Side-chain changes in a nanobody against an AbiEii/AbiGii family toxin

The nanobody covers a mostly helical surface, bordered by strands and mixing nonpolar with charged side chains, on a nucleotidyl transferase AbiEii/AbiGii toxin family protein from the Terrabacteria group. Nothing here has been assayed: all structures and effects on binding are a model's predictions.

Target sequence: MAESKLLLQQKALQDEASEVADELRLYELLSQAGEPVRVGSSALGLMVWRDLDMTVKCSRLNQQLTAQIASELMLHAGVRELKFINDTGVYNTDPAYPDGLYIGLKYKSQRGKEWKMDIWFVDEPERQPDLKHIVTMPEQLTQERREAILQIKSDWASRDEYGKTVRSYDIYTAVLEENIRTPEQFQAWLGQRSMNKE

Starting nanobody: EVQLVESGGRLVRTGGSLRLSCAASGRTSSIIWTGWFRQAPGKEREVVAAIFSSGDTLWHADFVKGRFTISRDNAKNTVYLQMNSLKPEDTAVYYCAAYAYDPSDGYAVLYWGQGTQVTVSS

Residues are numbered sequentially along each chain, without an antibody numbering scheme. Every change is made in the binder, and each mutant is built from and compared with the incumbent, the best design so far.

What does Y107E do in CDR3?

Result: It is predicted to impair binding severely. The tyrosine lies against target Q14, G45 and R146, whereas the glutamate mutant cannot be placed reliably on the target. An aromatic ring goes and a negative charge arrives, and this mutant alone cannot separate those effects.

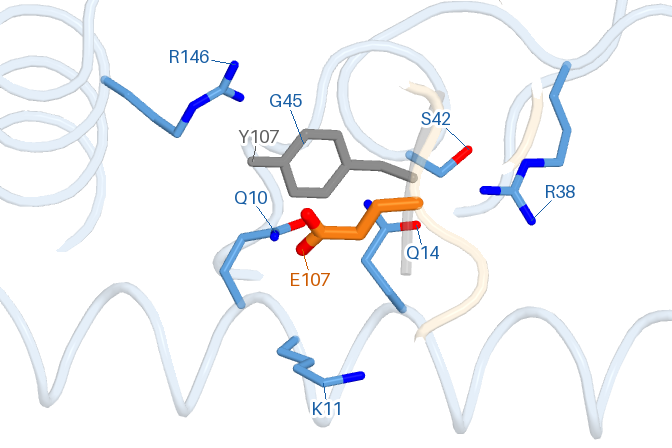
Y107E is overlaid on the earlier design's pose near target Q14, G45 and R146, with the old side chain gray, the new one orange and target residues blue. Each close-up shows one of several predicted models, with close polar atoms joined by dashes; the text follows the consensus of the predictions, so the two can differ.

How does W33F, a smaller aromatic in CDR1, fare?

Result: The mutant is far less likely to bind, by the model. Tryptophan rests on target I134 and V135 and hydrogen-bonds to the I134 backbone. With phenylalanine, no dependable complex emerges, plausibly because its ring covers less surface and has no NH to donate.

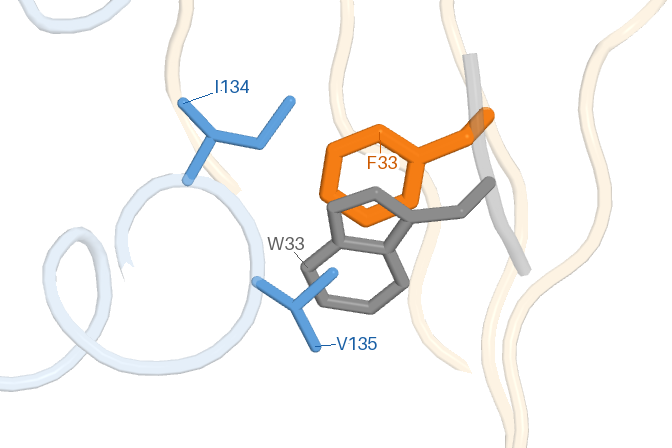
W33F is shown beside target I134 and V135.

What follows when L110D puts an acid in CDR3?

Result: The modelled interface deteriorates sharply. Leucine sits against target P138 and E139, while aspartate leaves the binder's placement uncertain. Losing nonpolar contact with the proline and bringing like charges together probably both cost something.

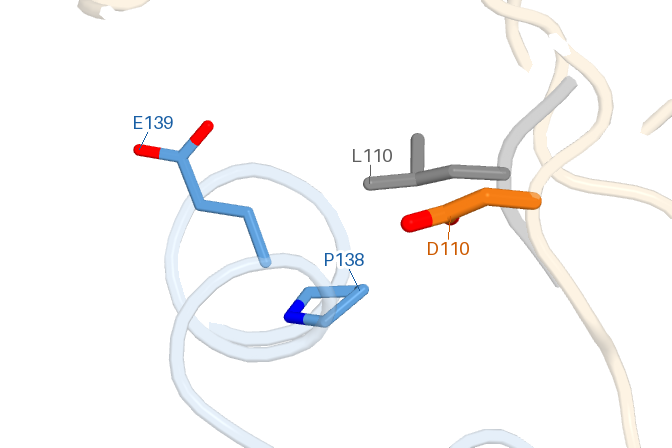
L110D appears with target P138 and E139.

What happens with Y107M, a flexible, uncharged replacement?

Result: Predicted binding is about the same, and the incumbent stays. Methionine keeps the contacts with target Q14 and G45 but drops R146, suggesting that neither the ring nor its contact with the arginine is essential.

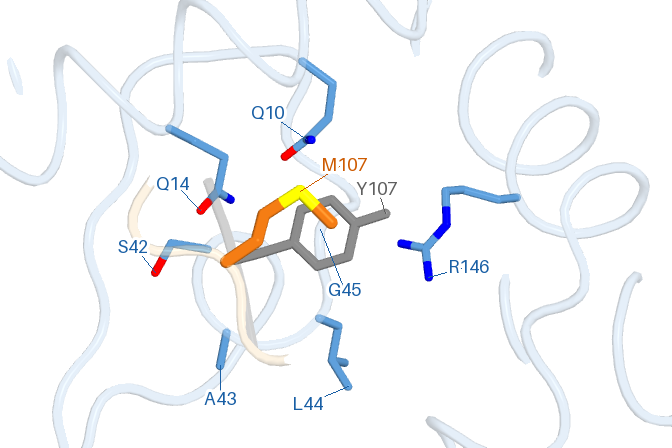
Y107M is drawn near target Q14, G45 and R146.

Does removing a CDR3 hydroxyl with Y99F matter?

Result: The modelled interface holds level, and the change is not kept. Both rings contact target P138, but phenylalanine lacks tyrosine's hydrogen bond to the backbone of target A43. Binder A108 gains a backbone-to-backbone hydrogen bond with A43, which may compensate.

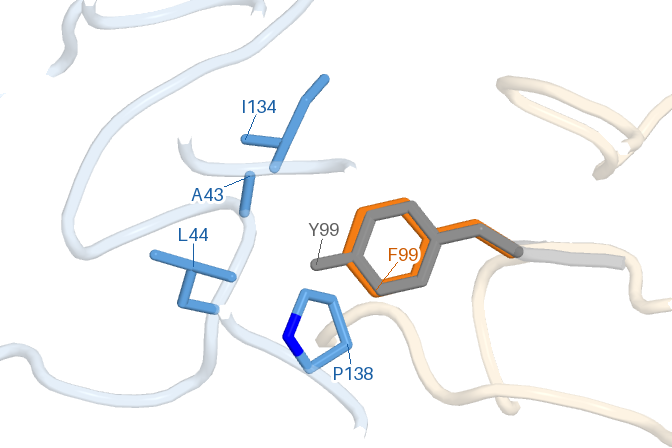
Y99F is shown among target A43, L44, I134 and P138.

What comes of restricting the CDR3 backbone with S104P?

Result: The mutant is about as likely to bind, by the model, so serine stays. Serine only grazes target K11, and proline grazes K11 and D15, while binder Y99 gains contact with target I134. The position appears peripheral.

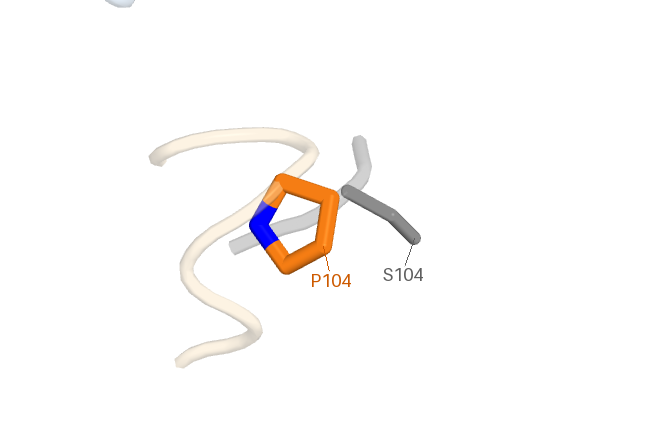
S104P is shown with no target residue near enough to be drawn.

How does L58T, smaller and more polar, affect CDR2?

Result: It is predicted to improve binding greatly, and this mutant becomes the incumbent. Leucine lies on target L131 and V135, yet threonine makes no lasting target contact. Meanwhile binder F52 gains contact with V135. One reading is that leucine crowds this nonpolar patch, and a shorter side chain lets the neighbouring ring settle onto it.

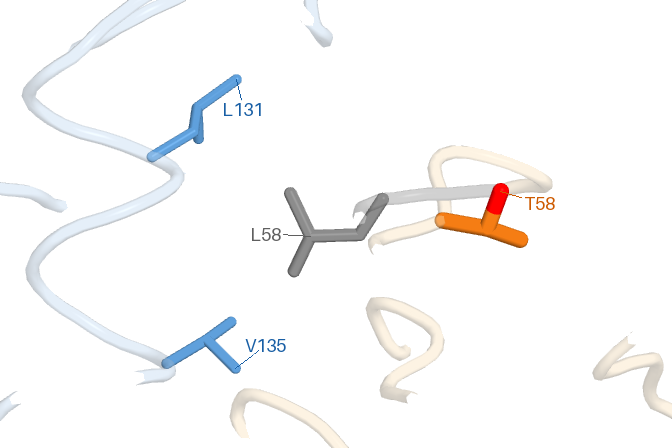
L58T appears beside target L131 and V135.

With T58 in place, what does trimming CDR3 with Y107A do?

Result: Predicted binding hardly moves, and the incumbent stands. Alanine retains contact with target Q14 and gives up G45 and R146, again implying that bulk here contributes little.

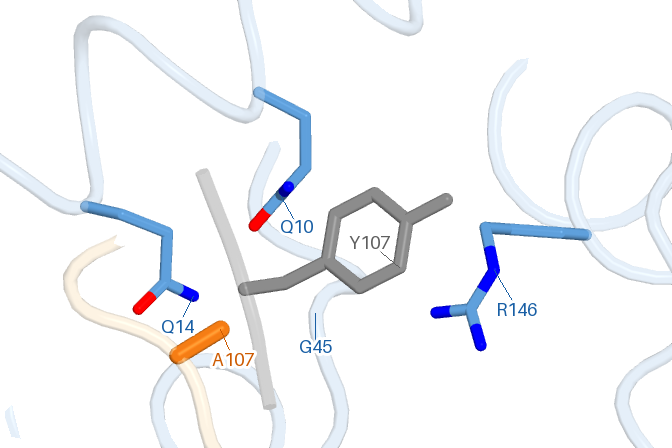
Y107A is drawn with target Q10, Q14, G45 and R146.

What is the effect of adding a ring to CDR2 with S54Y?

Result: The modelled interface deteriorates greatly. Serine sits against target E35 and hydrogen-bonds to it. Tyrosine touches target Y27 and E35 but loses that bond, and a salt bridge gained between binder D56 and target K57 does not make up the difference. The longer side chain probably carries its hydroxyl past the carboxylate.

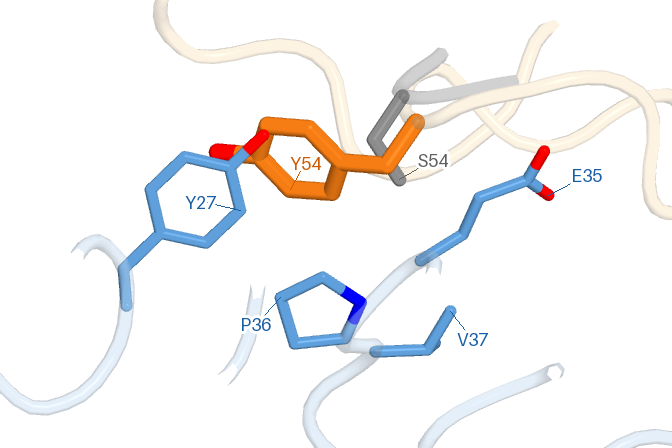
S54Y is shown near target Y27, E35, P36 and V37.

How does a short acid, Y107D, fare in CDR3?

Result: Predicted binding is essentially unchanged, so tyrosine remains. Its packing against target Q14, G45 and R146 gives way to glancing contacts with Q10, K11, Q14 and G45. Negative charge alone therefore seems not to explain Y107E. Glutamate is longer and was tried without T58, but the contacts do not settle why the acids differ.

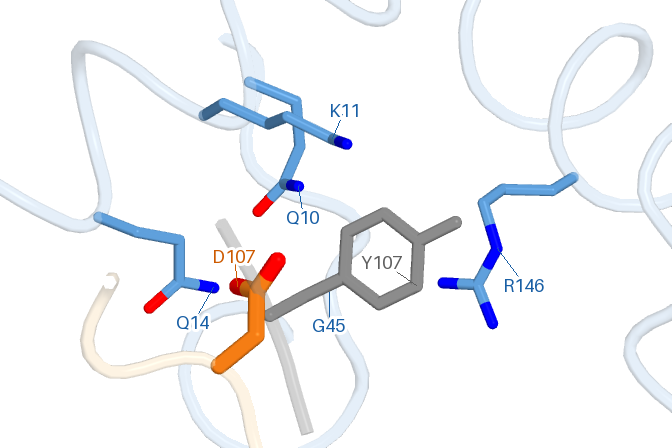
Y107D appears among target Q10, K11, Q14, G45 and R146.

What happens when T57R brings a positive charge to CDR2?

Result: The mutant is much less likely to bind, by the model. Threonine hydrogen-bonds to target E35 and rests against P125, while arginine yields no trustworthy arrangement of the complex. Although arginine can pair with glutamate, it may be too long here or be repelled by target K57.

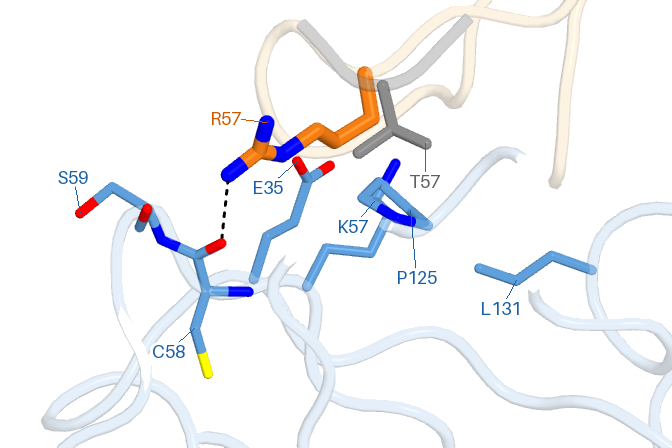
T57R is drawn near target E35, K57, P125 and L131.

What does removing a CDR3 charge with D105A do?

Result: The modelled interface improves, and A105 joins T58 in the incumbent. Aspartate only brushes target K11, and alanine has no persistent partner. Elsewhere, binder framework residue H60 gains a hydrogen bond to target E126. The benefit may be indirect, since the local contacts do not explain it.

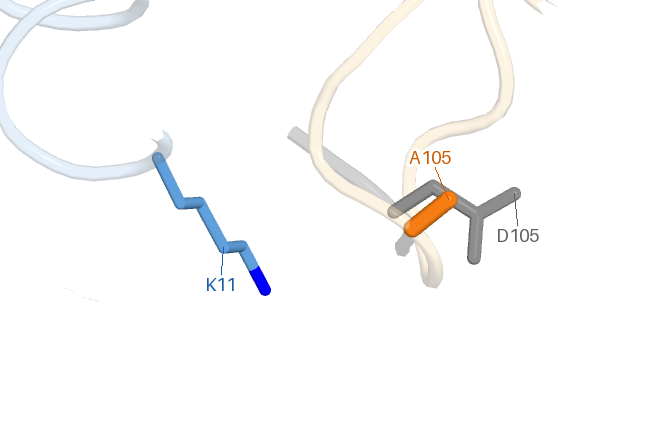
D105A is shown with target K11.

How does F52R, exchanging a CDR2 ring for a charge, turn out?

Result: It is predicted to impair binding. Phenylalanine nestles among target V37, L131, I134 and V135. Arginine keeps only V37 of these and forms a salt bridge with target E35, while binder S54 and the G55 backbone lose their hydrogen bonds to E35, and S54 its packing too. The new ion pair seems a poor trade for nonpolar burial and the existing bonds.

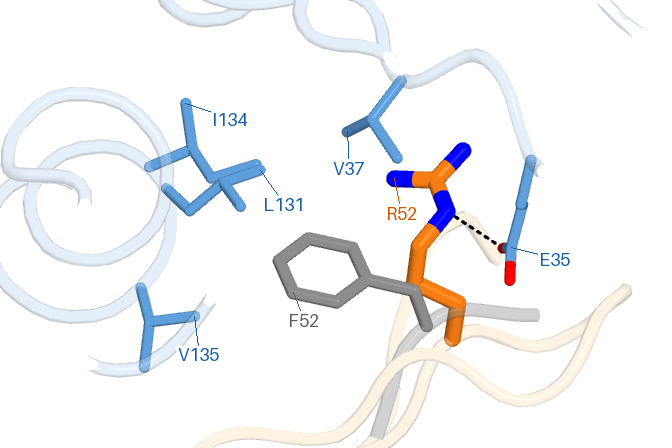
F52R appears among target E35, V37, L131, I134 and V135.

Does the extra methyl of S54T make a difference in CDR2?

Result: The modelled interface is about as good, and serine is retained. Threonine preserves both the hydrogen bond and the packing with target E35. Together with S54Y, this suggests a preference for a hydroxyl close to the backbone.

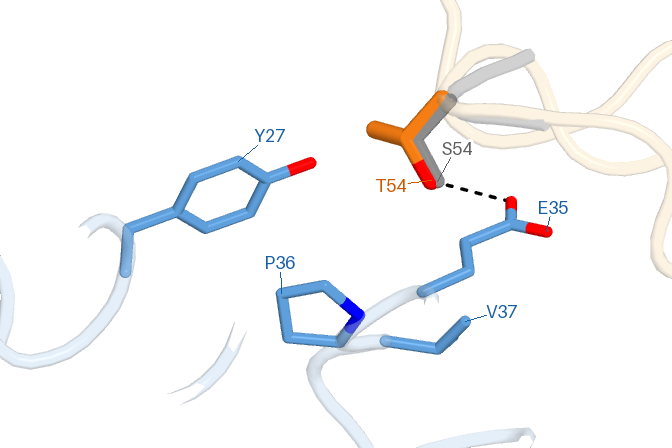
S54T is drawn beside target Y27, E35, P36 and V37.

What follows from W33P in CDR1?

Result: It is predicted to impair binding heavily. Tryptophan's packing against target I134 and V135 and its backbone hydrogen bond give way to a complex too uncertain to interpret. Proline offers neither the reach nor the donor, and may also distort the loop.

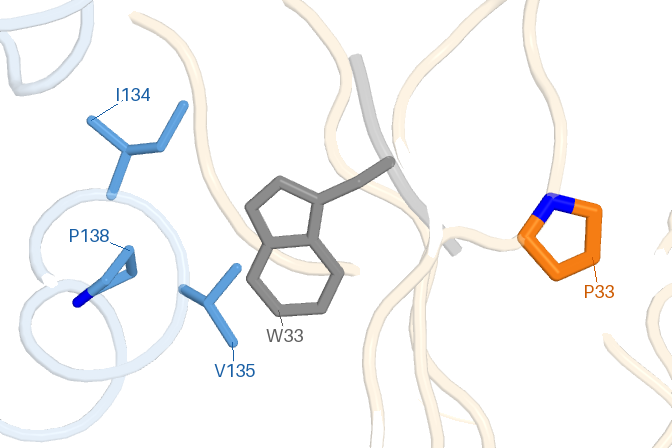
W33P is overlaid on the earlier design's pose near target I134, V135 and P138.

How does W33I, a branched nonpolar side chain, fare there?

Result: The mutant is far less likely to bind, by the model. Isoleucine still touches target I134 and V135 but cannot hydrogen-bond to the I134 backbone. Binder W59 also loses contact with target T136, and binder H60 its bond to target E126. Across the replacements tried, nonpolar character alone seems insufficient without tryptophan's broad ring, its NH, or both.

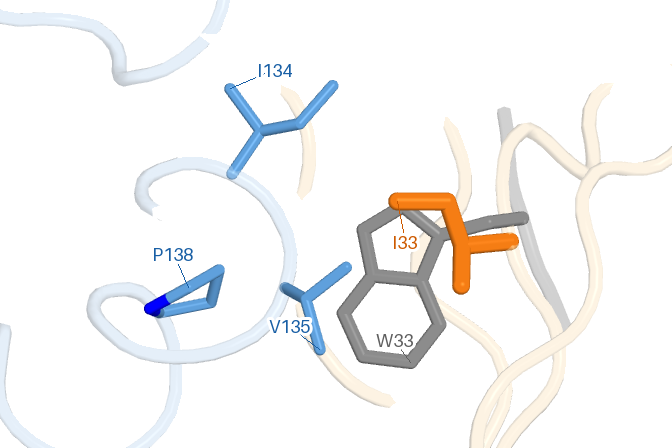
W33I is shown with target I134, V135 and P138.

The best design in the series is L58T+D105A. It is far more likely to bind than the start, by the model, and its interface is predicted with confidence.

Final nanobody: EVQLVESGGRLVRTGGSLRLSCAASGRTSSIIWTGWFRQAPGKEREVVAAIFSSGDTTWHADFVKGRFTISRDNAKNTVYLQMNSLKPEDTAVYYCAAYAYDPSAGYAVLYWGQGTQVTVSS

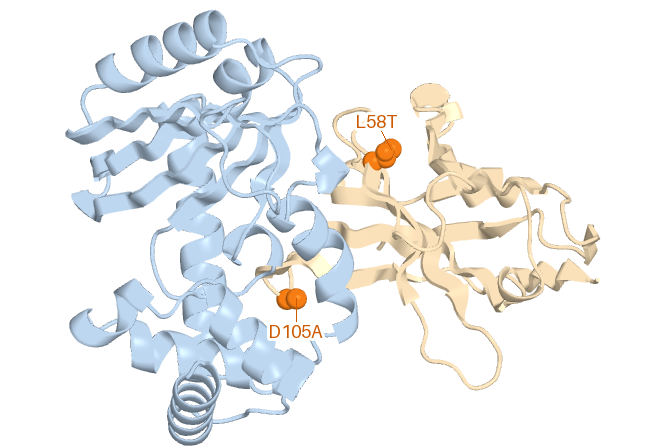
The whole final complex shows the target in pale blue and the binder in pale orange, with the L58T+D105A side chains as orange spheres.

The predictions favor a binder that covers the target's nonpolar patch around I134 and V135 with aromatic side chains: tryptophan at 33, which also bonds to the target backbone, and phenylalanine at 52. Nearby, at 58, they prefer the smaller threonine to leucine. Target E35 is best met by short hydroxyl side chains, serine or threonine at 54 and threonine at 57, supported by the CDR2 backbone. Binder L110 supplies nonpolar contact with target P138 and E139. In the modelled framework, R45 pairs with target E139, and H60 and K65 with target E126, though no mutant tests these directly.

CDR3 is more permissive at 99, 104 and 107, and alanine is favored over aspartate at 105. The predictions argue against replacing W33, and against arginine at 52 or 57, a bulky ring at 54, aspartate at 110 and, at least alongside L58, glutamate at 107.